# Designing a minibinder against an Activator of Hsp90 ATPase homologue 1/2-like protein

The target is an Activator of Hsp90 ATPase homologue 1/2-like C-terminal domain-containing protein from the Bacteroidota/Chlorobiota group.

Target sequence: MQTNTNFEIVSIRDVHASIEYVFKAWSDPFHLRNWWGPKGFTNSFHDFDFRPGGRWSFVMHGPEGGNYVNESIFLEITEPTLISFDHVSPPLFRIVARFEALTPSSTRILFTMIFNSAAEKEKLMGIVPEKNEENFDRLEAELAKMKM

Starting binder sequence: SSDGGFFYRLLLMYYQAQFDELLEEGSSDDDFDELIEEFEEQVEQFRELVERNPDNEEFRELLEEMEEALERMRSR

Here is the predicted structure of the unmutated complex.
């Protein structure tokens, strides 16, 4: 387990949705499958056991025809403020998503990716933040649909 | 850039970091061989994707980077 902040990339987004809706967008696979991943990806979920130690396995389908097997294990889940998991298929990393209610209808999301070394983190600083912004855009679109 | 390039760039950075760690630790030939075999499989999968997307210059450039990294690892 990694605890060194030198290995982290943190992305932050404030969204116009309650913390309960944000948590649901992560915790309900019918929502999560719609928005998870960079722009243009789609998802086929195989397992989604949403509890500490539970398995999350799925395939991401890229628009250019790539298929990317993903396996993760949930670590800590505290509704409605925290979801964390390890990506256990290569590349290996940890995600910690924290949610803070700013108002009853707005939420701050702190999305932390934890890598295996400072060198790895430094190389990824040029590409990961932009892809996380794309993922947040997709989350915002899903949240808007949920509120309809 | 394309989303497929992003995933394989993550893999490239990951395998390079793991290789560097094995070098620093003075790890066994078996550990190096296992890591190199895993990375080689990813490079082959990406090569197939690049072949299906011949007009994608970003993919071709990334494949070259990955092949160079693999060769450096094999030549340690």
């Amino acid at each position: 387990m990694q605890t060194n902040t030198n290995f982290e990339i943190v992305s932050i987004r404030d969204v116009h949705a309650s913390i309960e809706y944000v948590f649901k967008a992560w915790s309900d696979p019918f929502h999560l499958r719609n928005w998870w991943g960079p722009k243009g990806f789609t998802n086929s979920f195989h397992d989604f056991d949403f509890r500490p130690g539970g398995r999350w396995s799925f395939v991401m389908h890229g628009p250019e025809g790539g298929n990317y097997v993903n396996e993760s294990i949930f670590l800590e889940i505290t509704e409605p403020t925290l979801i964390s998991f390890d990506h256990v298929s290569p590349p290996l990393f940890r995600i910690v998503a924290r949610f803070e209610a700013l108002t009853p209808s707005s939420t701050r999301i702190l999305f932390t990716m934890i890598f295996n070394s400072a060198a790895e983190k430094e190389k990824l600083m040029g590409i990961v933040p932009e892809k996380n912004e794309e993922n947040f855009d997709r989350l915002e679109a899903e949240l808007a649909k949920m509120k309809m | 850039s394309s989303d497929g390039g992003f995933f394989y760039r993550l893999l490239l950075m990951y395998y390079q970091a793991q290789f560097d760690e094995l070098l620093e630790e003075g790890s066994s030939d078996d550990d190096f061989d296992e890591l190199i075999e895993e990375f080689e499989e990813q490079v082959e999968q990406f090569r197939e994707l690049v072949e299906r997307n011949p007009d994608n210059e970003e993919f071709r450039e990334l494949l070259e980077e990955m092949e160079e990294a693999l060769e450096r690892m094999r030549s340690r």

All structures and effects on binding described here are computational predictions, and none has been measured.

## Helix 1 and the target's K123, Y68 and E64

The first candidate, Q16N in binder helix 1, is predicted to weaken binding. The glutamine only grazes the target's K123, and asparagine, one methylene shorter, keeps no stable contact. Binder R9 also loses target I127, although binder L10 gains target P91. Lost reach may contribute, and the starting design remains the reference.

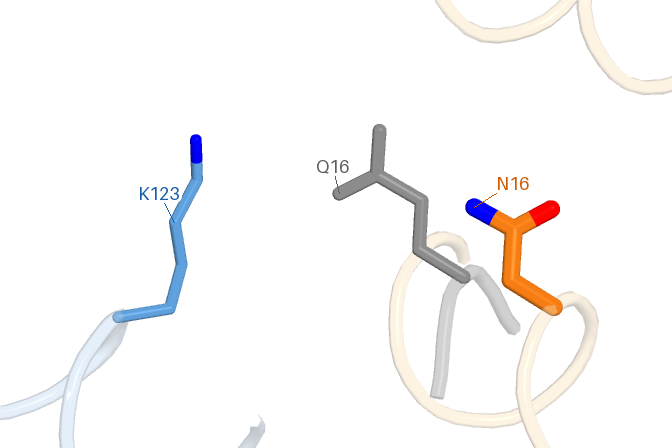
Q16N beside target K123, with the old side chain in gray, the new one in orange and target residues in blue. Dashes in these pictures mark polar contacts in a single prediction; some don't hold up in repeat predictions, and the text doesn't count them.

Y8I, also in helix 1, is predicted to be neutral. Isoleucine rests against the target's Y68 as the tyrosine does, so this contact apparently needs neither ring nor hydroxyl. The substitution is not kept.

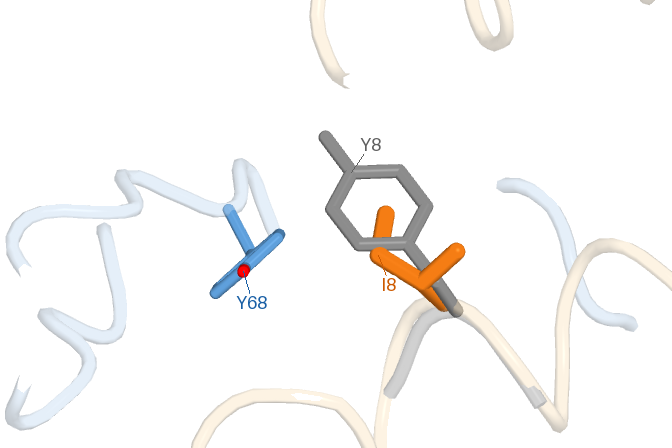
Y8I beside target Y68.

G4D, near the start of helix 1, is predicted to strengthen binding. Glycine has only passing contact with target F41, E64 and Y68. Aspartate lies against G62, E64 and Y68, hydrogen-bonding to Y68 and to the backbone of E64 and G66, while its own backbone bonds to E64. A short carboxylate suits exposed backbone amides, and these bonds probably outweigh the nearby negative charge of E64. This candidate becomes the reference.

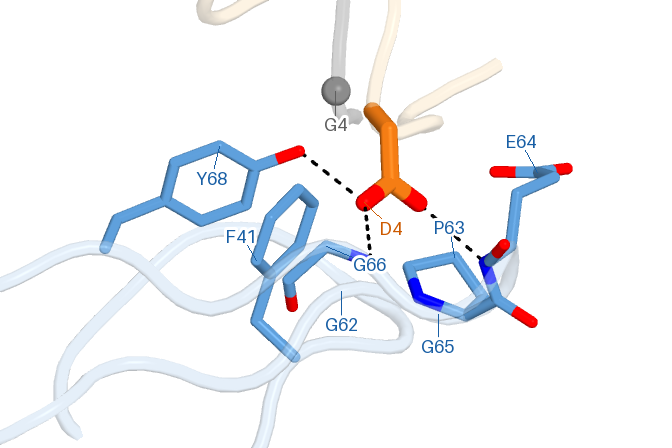
G4D with target Y68, F41 and the stretch from G62 to G66.

With M13F, further along helix 1, predicted binding is improved. Both side chains contact target K123, L124 and I127, but a broad, rigid ring may cover this helical surface better than flexible methionine. Binder Q16 also gains a hydrogen bond to target K123, and binder L11 gains target P91. F13 joins D4 in the reference.

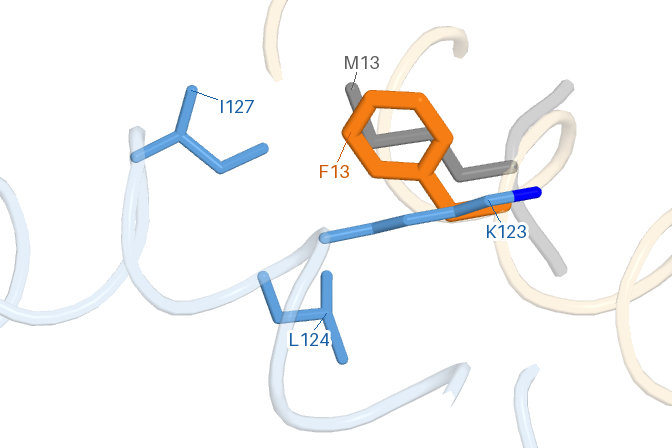
M13F with target K123, L124 and I127.

Y8I, tried on this updated reference, leaves predicted binding essentially unchanged. This time isoleucine only skims target Y68, while small contacts appear elsewhere, including binder F6 with target V128. Close packing at position 8 seems dispensable, and Y8 stays.

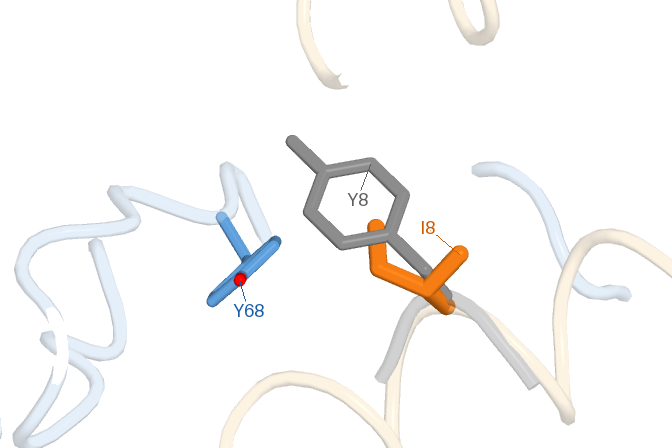
Y8I on the updated reference, beside target Y68.

## The flanks of helix 1 and the contact from helix 2

Together, F6M, F7L and F13Y are predicted to be neutral. Binder M6 keeps target P38, I127 and K131, L7 keeps target Y68, and both add target F41. Y13 has the same partners as F13. These helix 1 sites appear to accept other sizeable, mostly nonpolar side chains, although gains and losses could be cancelling. None is kept.

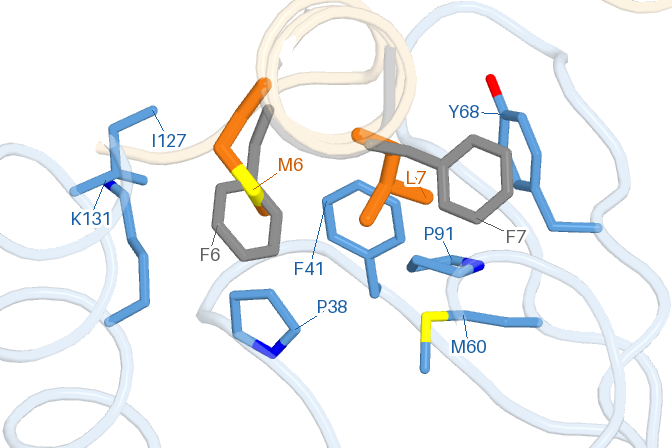
F6M and F7L near target P38, F41, Y68, I127 and K131.

L49F, in binder helix 2, makes no appreciable difference to predicted binding. Leucine sits loosely beside target E64, G65, G66 and Y68, whereas phenylalanine settles against E64 and G66. This glycine-rich stretch may offer too little nonpolar surface to reward a ring, and L49 remains.

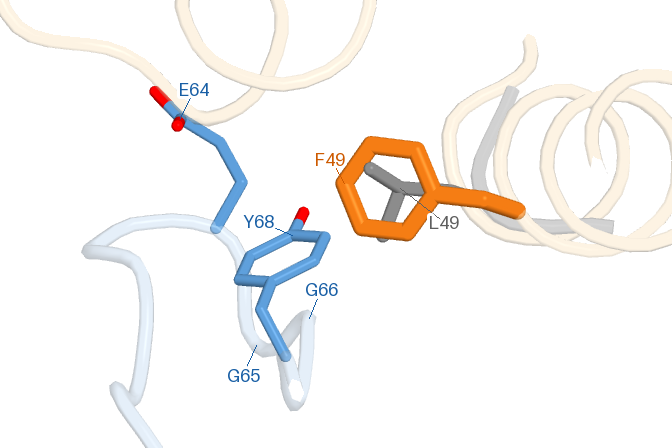
L49F beside target E64, G65, G66 and Y68.

The calculation is indifferent to R9L in helix 1. Leucine touches target I127 just as arginine does, which suggests that the contact uses side-chain carbons and not the positive charge. The reference keeps R9.

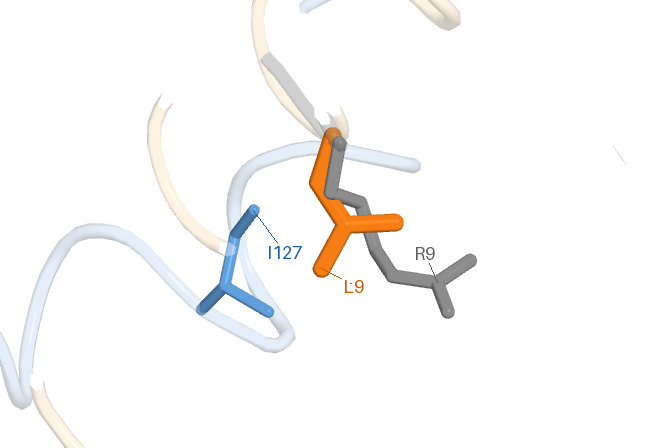
R9L beside target I127.

For F7Y, predicted binding is again about the same. The ring stays against target Y68, and the added hydroxyl forms a hydrogen bond to target N70. That bond may only repay the cost of taking both groups away from water. F7 is retained.

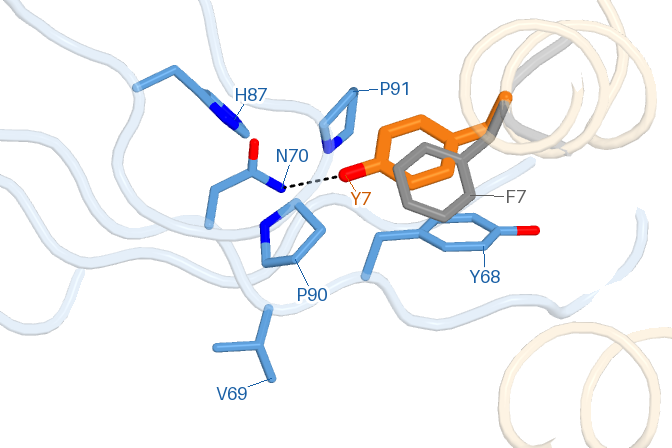
F7Y with target Y68, N70 and their neighbors.

## The two ends of the helix 1 contact and the target's P90–P91 loop

The candidate combining S1D, A17H and L49I is a poorer predicted binder. At the binder's N-terminus, D1 meets target K39 in place of the serine's faint contacts with K131 and E134, and binder S2 forms a backbone hydrogen bond with K39. In helix 1, H17 trades alanine's contact with target E120 for a hydrogen bond to S117. I49 remains as loosely engaged as leucine. Histidine may fit poorly where alanine sits, but no single substitution can be blamed, and all are dropped.

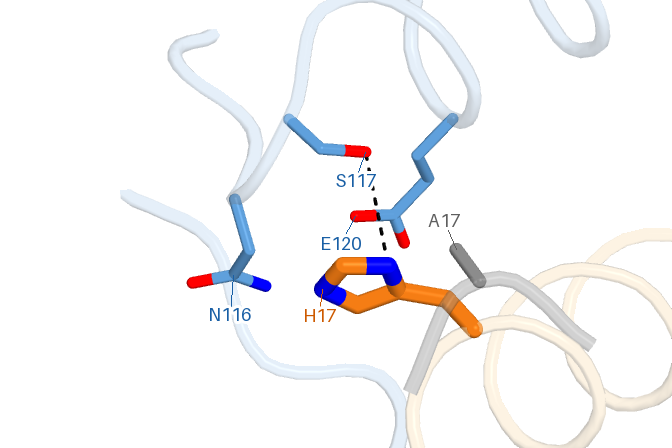
A17H near target N116, S117 and E120.

D3E, R9Y and A17I, all in helix 1, are jointly predicted to be deleterious. Binder D3 lies near the like-charged target E64; E3 instead contacts P63 and forms a salt bridge with K131, but approaches another acid, E134. Y9 loosens the contact with target I127, while I17 touches A119 as well as E120. Binder L11 loses target P91, and Q16 loses its bond to K123. The larger residue at 17 might displace the helix, though it is not tested alone. The reference stands.

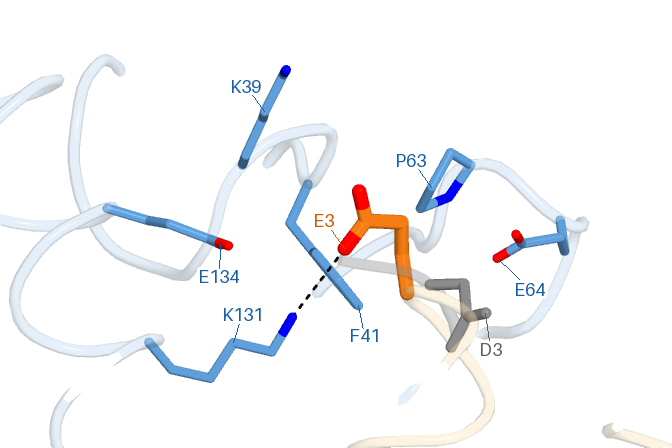
D3E among target P63, E64, K131 and E134.

L11F, in the middle of helix 1, is a neutral substitution by the calculation. Leucine covers target P90 and P91, and phenylalanine keeps only P91. Meanwhile binder Y14 picks up P90, and binder F7 reaches target F41 and M60. The packing seems to be redistributed without net gain, so L11 stays.

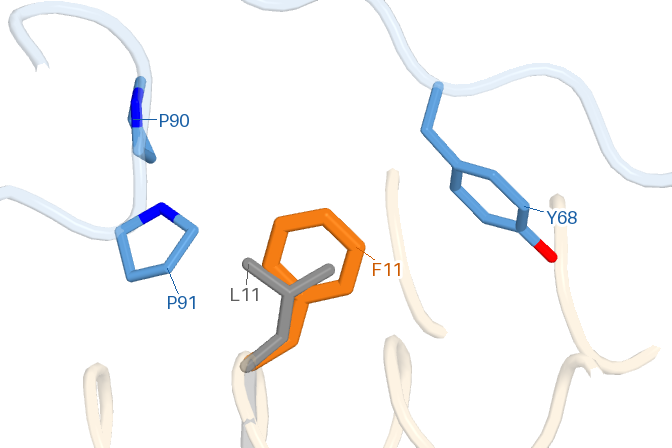
L11F beside target Y68, P90 and P91.

F6Y, A17I and L49P together are predicted to weaken binding severely. Y6 keeps the phenylalanine's target partners, P38, I127 and K131, and I17 again adds A119. P49 has no lasting target contact. Binder R9, L11 and Q16 lose their links to target I127, P91 and K123, respectively, the latter two as in the earlier candidate with A17I. Proline lacks the amide hydrogen that a helix needs and may distort helix 2, compounding any crowding at 17. The effects cannot be separated, and none of these substitutions is kept.

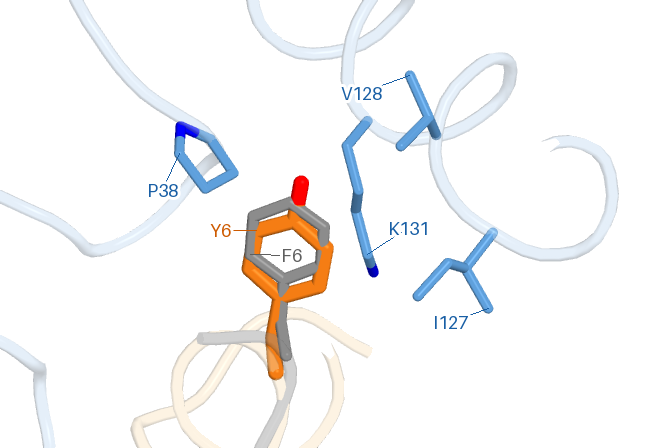
F6Y with target P38, I127, V128 and K131.

## The hydrophobic pocket and its periphery

With L10F, Y14F and R52E, predicted binding is about level with the reference. In helix 1, L10 only brushes target P91, L124, I127 and V128, whereas F10 reaches into a pocket formed by P91, F93, M113, F115 and L124. F14 keeps target P91 and L92 and adds P90. In helix 2, E52 gives up arginine's slight contact with target G65. Any benefit from filling the pocket may be offset by strain or by the other substitutions, and the reference is unchanged.

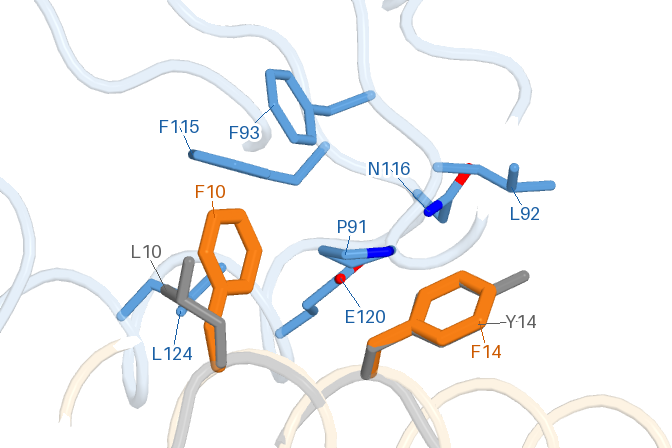
L10F and Y14F near target P91, L92, F93, F115 and L124.

The combination of D3G, L10M and R52L is favored by the calculation. Glycine at 3 removes a negative charge near target E64 and only lightly contacts F41, P63 and E64. M10 fits against target P91, F93 and L124 more closely than leucine, and binder F6 gains target V128. L52 makes no persistent target contact. Relief of repulsion and a flexible side chain in the pocket are both plausible causes, but neither is isolated. All three substitutions enter the reference.

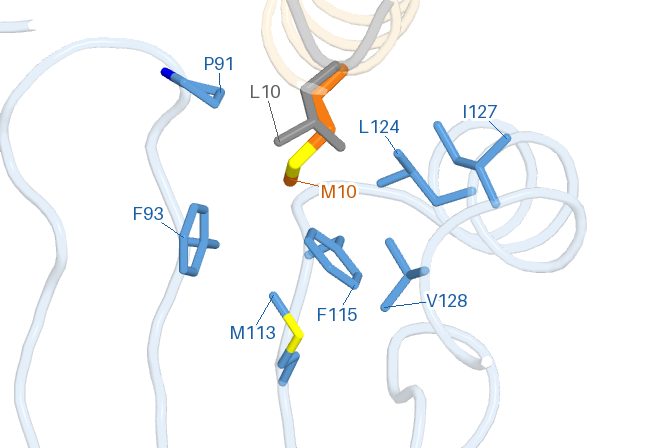
L10M among target P91, F93, M113, F115 and L124.

L49R has no clear effect on predicted binding. Leucine now contacts target G65; arginine keeps that contact, adds G66 and hydrogen-bonds to the backbone of E64 and G65. Water and the cost of ordering a long side chain may cancel the benefit. L49 is retained.

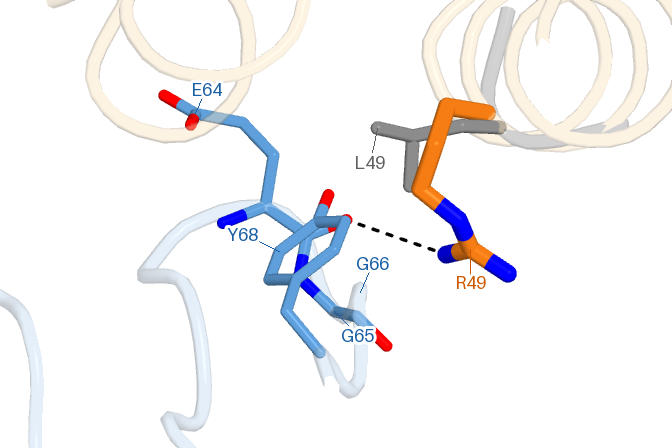
L49R beside target E64, G65, G66 and Y68.

R9E is predicted to be neutral despite reversing the charge. Glutamate still touches target I127, as arginine and leucine do, supporting the idea that charge matters little here. R9 stays.

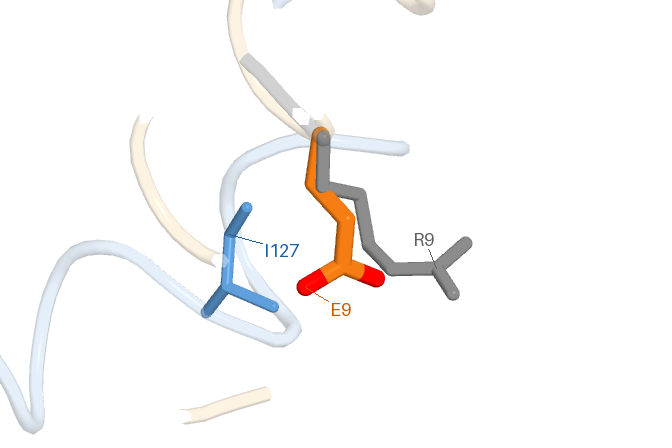
R9E beside target I127.

## What the target wants from a binder

The best design overall carries D3G, G4D, L10M, M13F and R52L. It is a far better predicted binder than the starting design, and its interface is modelled with confidence.

Final binder sequence: SSGDGFFYRMLLFYYQAQFDELLEEGSSDDDFDELIEEFEEQVEQFRELVELNPDNEEFRELLEEMEEALERMRSR

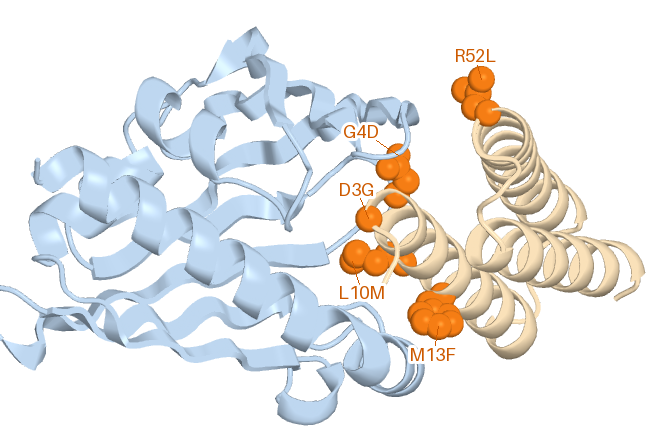
The final complex, with the target in pale blue, the binder in pale orange and side chains that differ from the start as orange spheres.

The predictions favor an interface carried by binder helix 1. The clearest individual preferences are aspartate at 4, hydrogen-bonding to target Y68 and the E64–G66 backbone, and phenylalanine at 13, covering target K123, L124 and I127. Methionine at 10, against target P91, F93 and L124, and loss of the acid at 3 are favored as part of a group that includes R52L.

Around these, the models support sizeable, largely nonpolar side chains at binder 6, facing target P38 and I127; at 7, facing Y68; and at 11 and 14, against the P90–L92 loop. Positions 8, 9 and 49 are fairly permissive, and extra hydrogen bonds from 7 or 49 bring no predicted gain.

The calculations argue against shortening binder Q16, which reaches target K123. More tentatively, since these substitutions appear only in combinations, they disfavor enlarging A17 opposite target E120 and placing proline at 49 in helix 2.